# Fitting a helical minibinder to a bacterial endonuclease domain

An arginine projects from one helix of the target, a bacterial endonuclease domain-containing protein, placing a positive charge in a site rich in acidic side chains. A minibinder of 86 residues was modelled against this surface.

Target sequence: MFTHTERILWHELCGRRLAGLKFRRQYPVGPYIVDFFCAEKKLVIEIDGDSHVDDLEREAIRTEWLENQGFRVMRFTNREVNKLMTSVLDVIKE

Starting binder sequence: MDAALRSMRYLVKRARGLVSLYREEPGDPELAAKLRYITIRFARLVARFLRENRGGPDAADLRRFVSLVRQFKRAIASVAGALARQ

Here is the predicted structure of the unmutated complex.
């Protein structure tokens, strides 16, 4: 169920470690189960896998639906999380 | 701050990260695809901001908007030629 990348990001988010924000993982939002969710900020975080044209189209549809419901959506690749964690966390806590 | 501006700021920061990774692995098709995708997303947000603020945006929001557009263009400028080759 959880990838390595999801586990290392969760370690930073859980227990209100990031700016005191409460995150939930594998949270249902409408027809989707999102990787991480913060109700206080109406924020959805998604970890993307490998990309090609068909995957990007589906990601765009999913993102648009979530945004239309009033959620802010952030997407990060595995490499962004693994190599640029500090930058990822800075963006999330803004 | 305007919702579109918050999303634009996220994309500026994300673009910087993706560009740094792409410089380490130039020509990587996954990174190139993501950079192209966020460029399209950024352009959509620019259009959304302009559409939603036809009556004249708040002066602070206009300053933020102009700044974010410049920052995004700078962020991708160094790799734009390489992205066009794919």
């Amino acid at each position: 169920m959880f990838t390595h990348t999801e586990r290392i990001l969760w370690h930073e988010l859980c227990g209100r470690r990031l700016a005191g924000l409460k995150f939930r993982r594998q949270y249902p939002v409408g027809p989707y189960i999102v990787d991480f969710f913060c109700a206080e900020k109406k924020l959805v975080i998604e970890i993307d896998g490998d990309s090609h044209v068909d995957d990007l189209e589906r990601e765009a549809i999913r993102t648009e639906w979530l945004e239309n419901q009033g959620f802010r959506v952030m997407r990060f690749t595995n490499r962004e999380v693994n190599k640029l964690m500090t930058s990822v966390l800075d963006v999330i806590k803004e | 701050m305007d919702a579109a501006l918050r999303s634009m700021r996220y994309l500026v920061k994300r673009a910087r990260g993706l560009v740094s990774l792409y410089r380490e692995e130039p020509g990587d098709p996954e990174l190139a695809a993501k950079l192209r995708y966020i460029t399209i997303r950024f352009a959509r947000l620019v259009a959304r901001f302009l559409r939603e603020n036809r009556g004249g945006p708040d002066a602070a929001d206009l300053r933020r908007f102009v700044s974010l557009v410049r920052q995004f263009k700078r962020a991708i400028a160094s790799v734009a030629g390489a992205l066009a080759r794919q």

That arginine, R79, paired with the binder's E25, D28 and E30 in the starting model. The binder's first helix lay across target residues M74, F76, E80 and V91, while its second faced D48, L56 and E67. All structures and binding outcomes here were computed, and none was measured. Each candidate was made by mutating the running best, initially the starting binder, and its mutations were carried forward only if it took over that place.

## Candidate 1

The first mutation was R to Q at position 6, where the binder's first helix held an arginine near the like charge of target R72. In the prediction, the variant looked like neither a better nor a worse binder than the running best. Q6 only grazed R72, and the repulsion it removed had probably cost little.

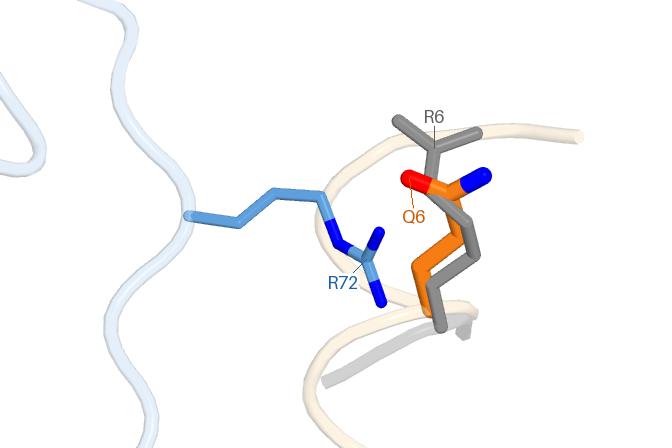
R to Q at position 6, with the old side chain in gray, the new one in orange and target R72 in blue. Throughout, dashed lines are the polar contacts of just the one model drawn; some don't hold up in repeat predictions, and the text doesn't count them.

## Candidate 2

A to L at position 33 enlarged a second-helix residue that scarcely reached target L56. For binding to the target, the mutation was predicted to be beneficial, and this candidate became the running best. L33 rested against the target's H52 and L56. Its longer, branched side chain probably buried surface that the methyl group of alanine had left open to water.

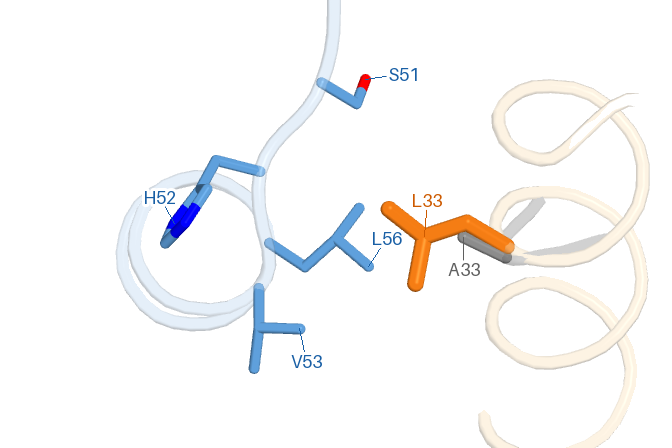
A to L at position 33, with target S51, H52, V53 and L56.

## Candidate 3

R to E at position 70 reversed a charge on the third helix, where the arginine had no lasting contact with the target. The variant's modelled binding paralleled that of the running best. E70 also stayed clear of the target, and a new hydrogen bond from binder R41 to the backbone of target V73 brought no evident benefit.

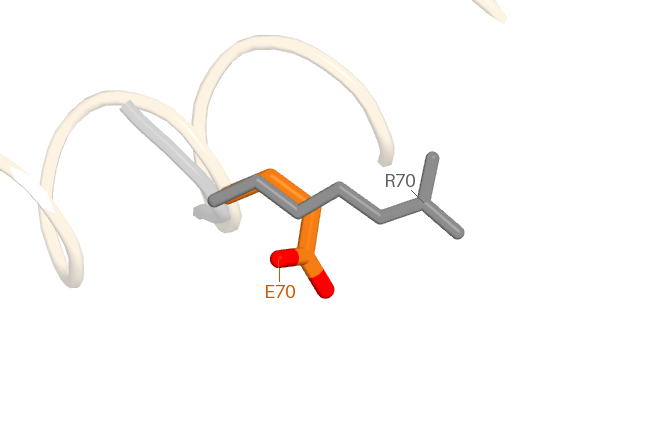
R to E at position 70, with no target residue near enough to show.

## Candidate 4

E to R at position 25 was combined with E to N at position 30. Binder E25, in a loop, had formed salt bridges with target R79 and K83, while E30, on the second helix, had paired with R79 near the like charge of target D50. The predicted strength of binding shrank, and both mutations were dropped.

N30 lay against D50, but R25 now set a positive charge beside R79. Binder L31 also lost touch with R79, and binder R14 with target D48. Replacing attraction to R79 with repulsion was a likely cause, although neither mutation was tested alone.

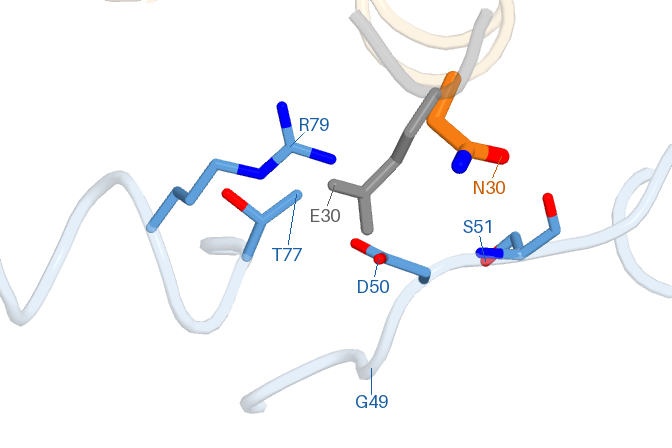
E to N at position 30, with target G49, D50, S51, T77 and R79.

## Candidate 5

A to P at position 59 altered a third-helix residue that lay off the interface. All told, the variant was expected to bind the target no differently. P59 made no sustained contact either. Proline often disturbs helices, but this position appeared to tolerate it.

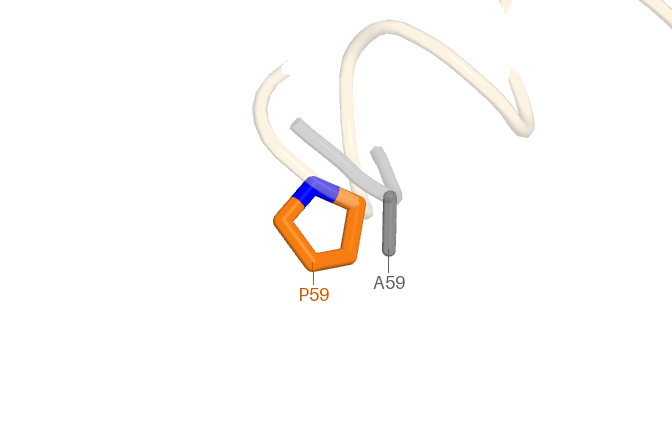
A to P at position 59, with no target residue within drawing range.

## Candidate 6

A to P at position 3 came with S to T at position 7, both early in the first helix. A3 had not engaged the target, and S7 had only brushed its E67 and R72. The modelled variant looked no better and no worse than the running best. P3 remained free and T7 just reached E67, so both positions were probably too peripheral for these changes to matter.

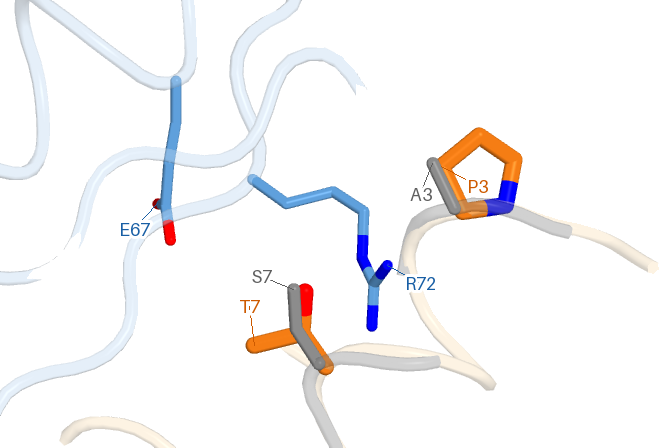
S to T at position 7 and A to P at position 3, with target E67 and R72.

## Candidate 7

K to R at position 34 and R to G at position 41 both altered the second helix. K34 had formed salt bridges with target D48 and E59, hydrogen-bonded to S51 and leaned on D48 and T77. R41 had paired with target E67. Together the mutations were predicted to benefit binding, and both entered the running best.

R34 kept the salt bridges, lay against target L56 and T77, and donated a hydrogen bond to the backbone of G49. Binder G41 had no stable partner, and binder R14 lost its salt bridge to D48. Arginine's broad guanidinium group may have suited this acidic patch better than lysine's amine, but the gain could not be assigned to either mutation alone.

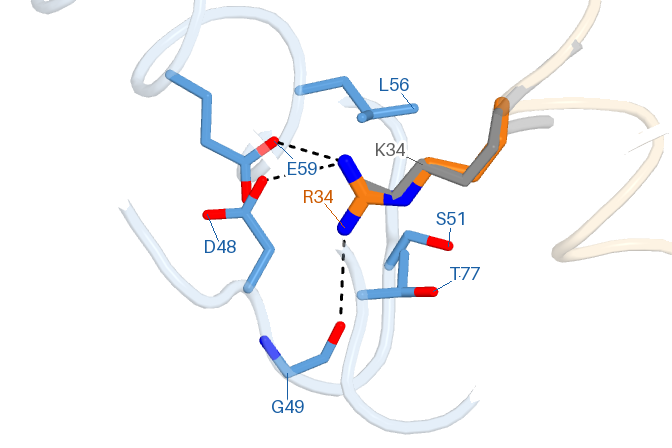
K to R at position 34, with target D48, G49, S51, L56, E59 and T77.

## Candidate 8

L to E at position 31 replaced a second-helix leucine that rested on target R79. In the computation, the variant underperformed the running best and was set aside.

E31 formed a salt bridge with R79, and binder E24 paired with target R79 and K83. However, binder E25 lost both of those partners, and binder D28 lost R79. The added acid seemed to reshuffle existing charge pairs while sacrificing a nonpolar contact, so a new salt bridge need not be a net gain.

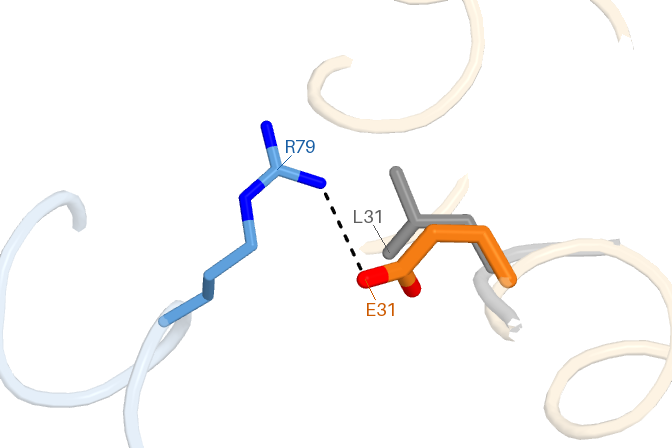
L to E at position 31, with target R79.

## Candidate 9

L to Q at position 45 changed a residue farther along the second helix that had no persistent target contact. The predicted strength of binding grew, and the variant became the running best. Q45 hydrogen-bonded to target E67, the former partner of binder R41. The likely advantage was that an amide can donate a hydrogen bond to a carboxylate, which leucine cannot.

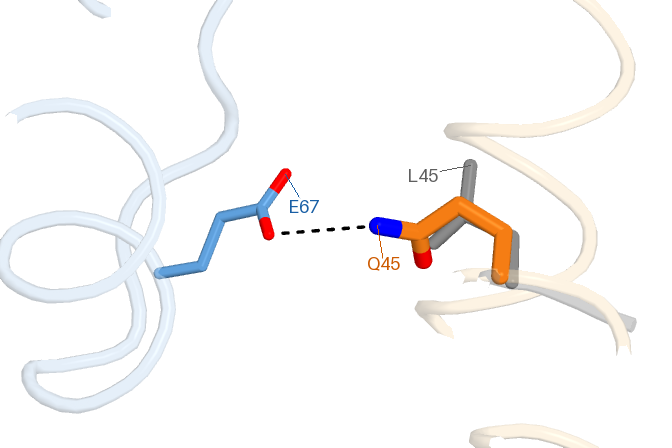
L to Q at position 45, with target E67.

## Candidate 10

E to D at position 30 shortened the acid that paired with target R79 near D50. Overall, the variant was predicted to bind no differently. D30 kept both the salt bridge and the like-charged neighbor, and it hydrogen-bonded to the side chain and backbone of target S51. Binder R34 lost its own bond to S51, so the changes may have cancelled.

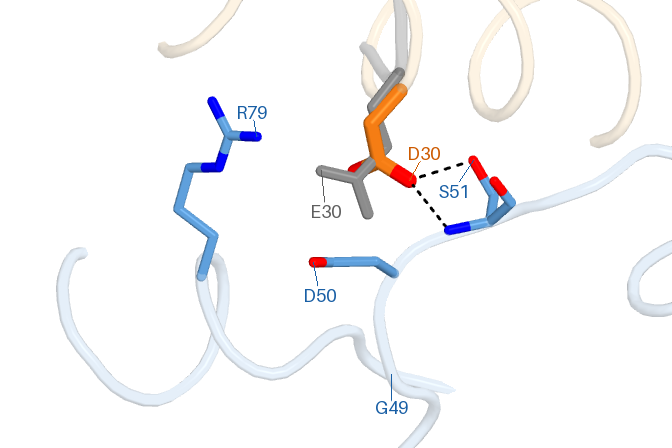
E to D at position 30, with target G49, D50, S51 and R79.

## Candidate 11

S to A at position 20 removed the hydroxyl from a first-helix residue that skimmed target L84. As modelled, the variant looked like neither a stronger nor a weaker binder than the running best. A20 made no regular contact, suggesting that the serine's light touch had contributed little.

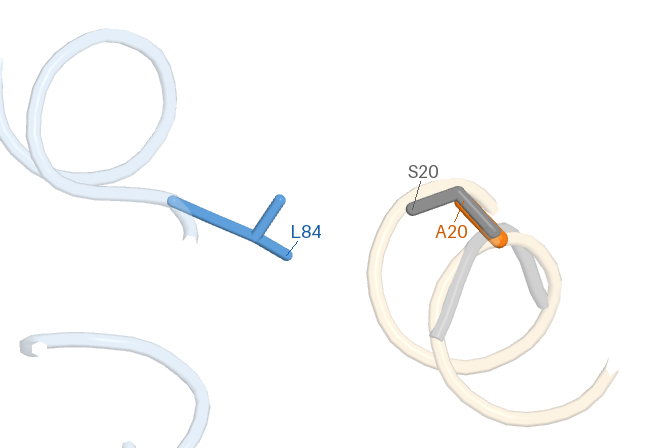
S to A at position 20, with target L84.

## Candidate 12

R to P at position 14 was paired with Y to L at position 37. On the first helix, R14 had lain against target R75 and E80, hydrogen-bonding to the backbone of the former and forming a salt bridge with the latter. On the second, Y37 had covered target L56. The combination was predicted to be severely detrimental to binding and was discarded.

The binder could no longer be placed reliably on the target, so no new contacts could be read. Proline lacks arginine's charge and may also have distorted the helix, although a contribution from L37 could not be excluded.

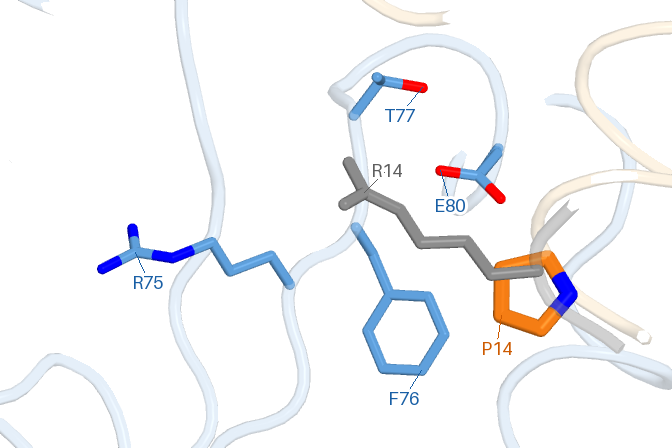
R to P at position 14, with target R75, F76, T77 and E80.

## Candidate 13

S to Y at position 20 put an aromatic ring where serine had hardly reached target L84. The variant's computed binding matched that of the running best. Y20 did settle against L84, but since serine, alanine and tyrosine fared alike, contact from this position appeared to be worth little.

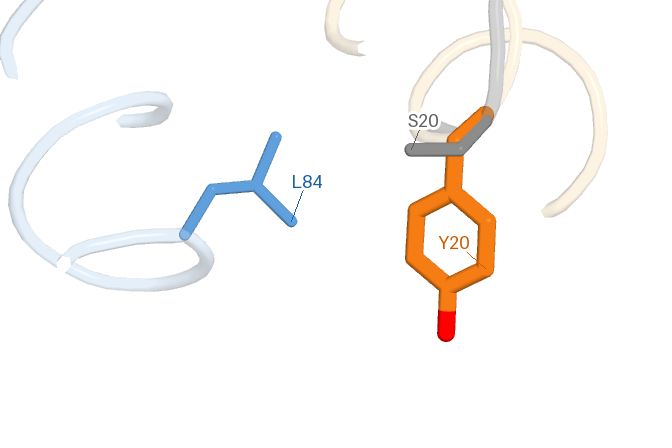
S to Y at position 20, with target L84.

## Candidate 14

R to H at position 14 replaced the arginine that linked the backbone of target R75 with the side chain of E80. The predicted strength of binding shrank sharply, and the arginine was retained.

H14 hydrogen-bonded to both partners but lacked the salt bridge and the close packing. Binder L33 also slipped away from target H52. Histidine is shorter and usually uncharged, so hydrogen bonds alone probably could not replace arginine's reach and charge.

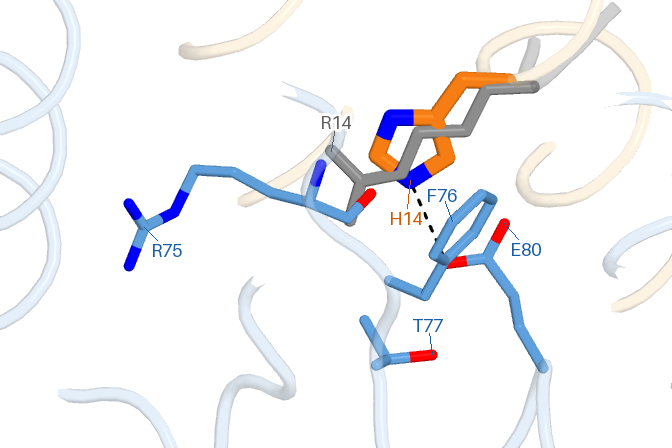
R to H at position 14, with target R75, F76, T77 and E80.

## Candidate 15

Y to R at position 10 exchanged a first-helix tyrosine that nestled among target M74, F76 and V91 and hydrogen-bonded to the backbone of R75. All told, the variant was expected to bind far more weakly, and it was not kept. Modelling gave no dependable arrangement of the complex. The nonpolar patch presumably suited an aromatic ring much better than a charged group, which is costly to take out of water.

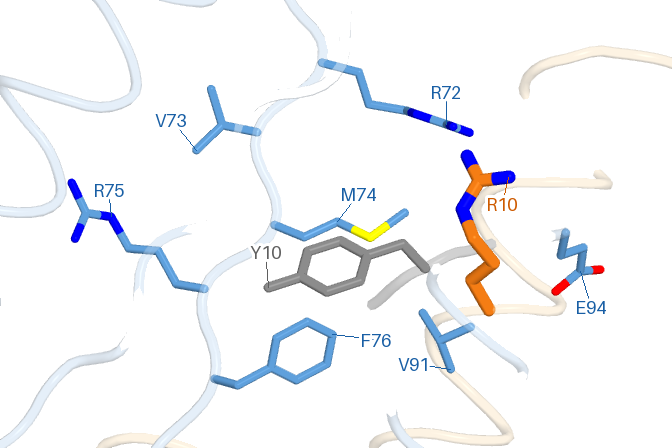
Y to R at position 10, with target residues including M74, R75, F76 and V91.

## Candidate 16

R to I at position 14 accompanied Y to F at position 37. The arginine had held target R75 and E80, and the tyrosine had touched target L56. In the prediction, the variant looked like a worse binder than the running best, which stayed in place.

I14 lay against target F76 and E80, and F37 against V53 and L56. Binder R34 took over the bonds to E80 and the R75 backbone, while binder L21, E25 and L33 each lost a contact. That substitution by R34 might explain why the penalty was milder than with H14, though the effects of the two mutations could not be separated.

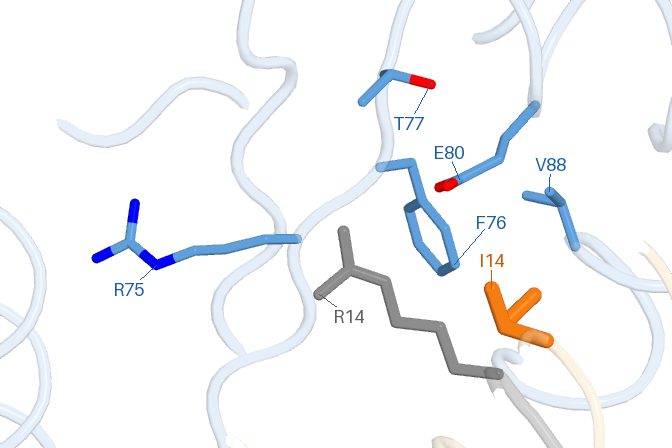
R to I at position 14, with target R75, F76, T77, E80 and V88.

## Candidate 17

K to R at position 13 changed a first-helix lysine that ran alongside target V91 and E94 and formed a salt bridge with the latter. For predicted binding, the mutation was neutral. R13 still touched V91 and paired with E94, suggesting that either long, basic side chain could serve.

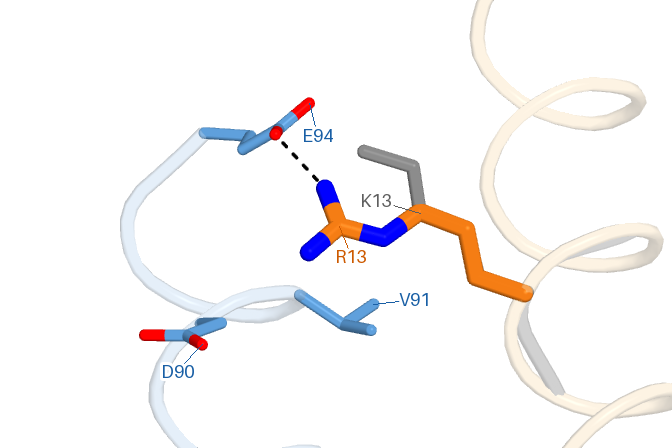
K to R at position 13, with target D90, V91 and E94.

## Candidate 18

D to E at position 28 lengthened a loop residue that paired with target R79. The variant's expected binding was on a par with that of the running best. E28 preserved the salt bridge and added some packing against R79, so the exact length of the acid seemed unimportant.

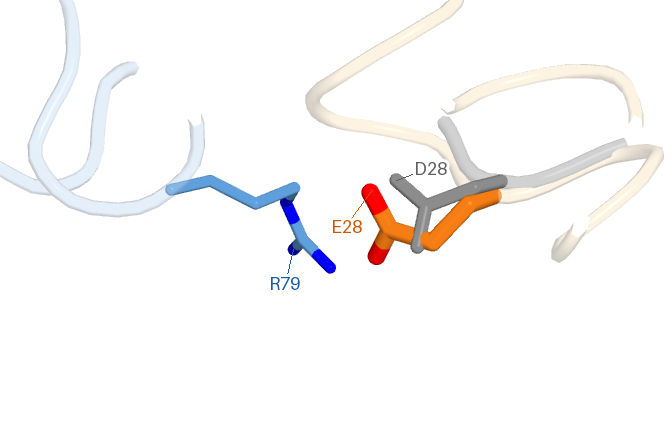
D to E at position 28, with target R79.

## Candidate 19

L to F at position 18 enlarged a first-helix residue that sat against target E80. The computed strength of binding fell steeply, and the leucine stayed.

F18 still touched E80, but contacts were lost between binder K13 and target E94, binder L21 and target E80, and binder L33 and target H52. Such scattered losses suggested that the rigid ring had shifted the way the whole binder sat.

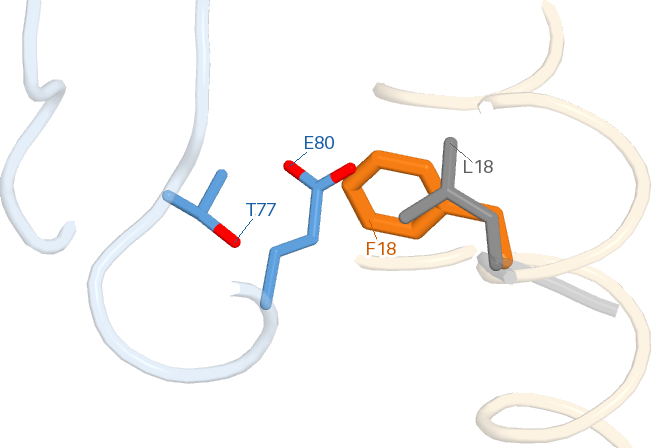
L to F at position 18, with target T77 and E80.

## The final design

The best design overall was candidate 9, which was predicted to bind far better than the starting binder. It carried A to L at position 33, K to R at position 34, R to G at position 41 and L to Q at position 45.

Final binder sequence: MDAALRSMRYLVKRARGLVSLYREEPGDPELALRLRYITIGFARQVARFLRENRGGPDAADLRRFVSLVRQFKRAIASVAGALARQ

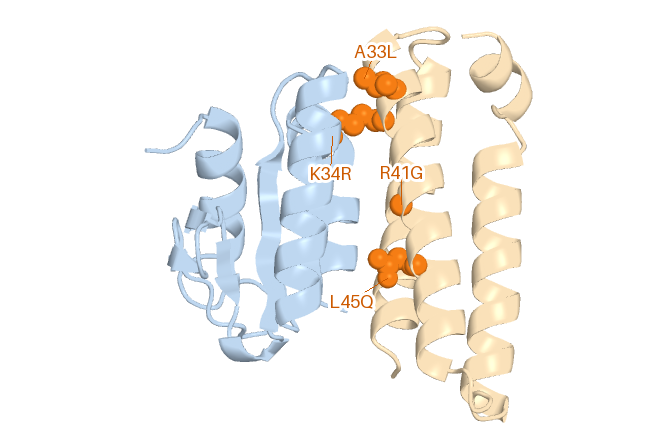
The whole final complex, with the target in pale blue, the binder in pale orange and the side chains that differ from the start as orange spheres.

## What the target wanted from a binder

On the binder's first helix, the predictions favored tyrosine at position 10 for the target's M74, F76 and V91, arginine at 14 for its E80 and R75 backbone, and leucine at 18 against E80. A charge at 10, a shorter side chain at 14 or an aromatic ring at 18 appeared best avoided. Either lysine or arginine at 13 suited target E94.

Around target R79, the models favored acids at binder positions 25, 28 and 30 beside a nonpolar L31. Aspartate and glutamate were interchangeable at 28 and 30, but replacing the acids at 25 and 30 together, or adding another at 31, weakened predicted binding.

The predicted gains all came from the second helix: leucine at 33 against target H52 and L56, glutamine at 45 as a donor to target E67, and arginine at 34 facing target D48 and E59, tested only together with glycine at 41. Mutations at positions 3, 6, 7, 20, 59 and 70 made little difference. The predictions thus favored preserving the first helix's anchors and the acids around R79 while matching second-helix side chains to their neighbors on the target.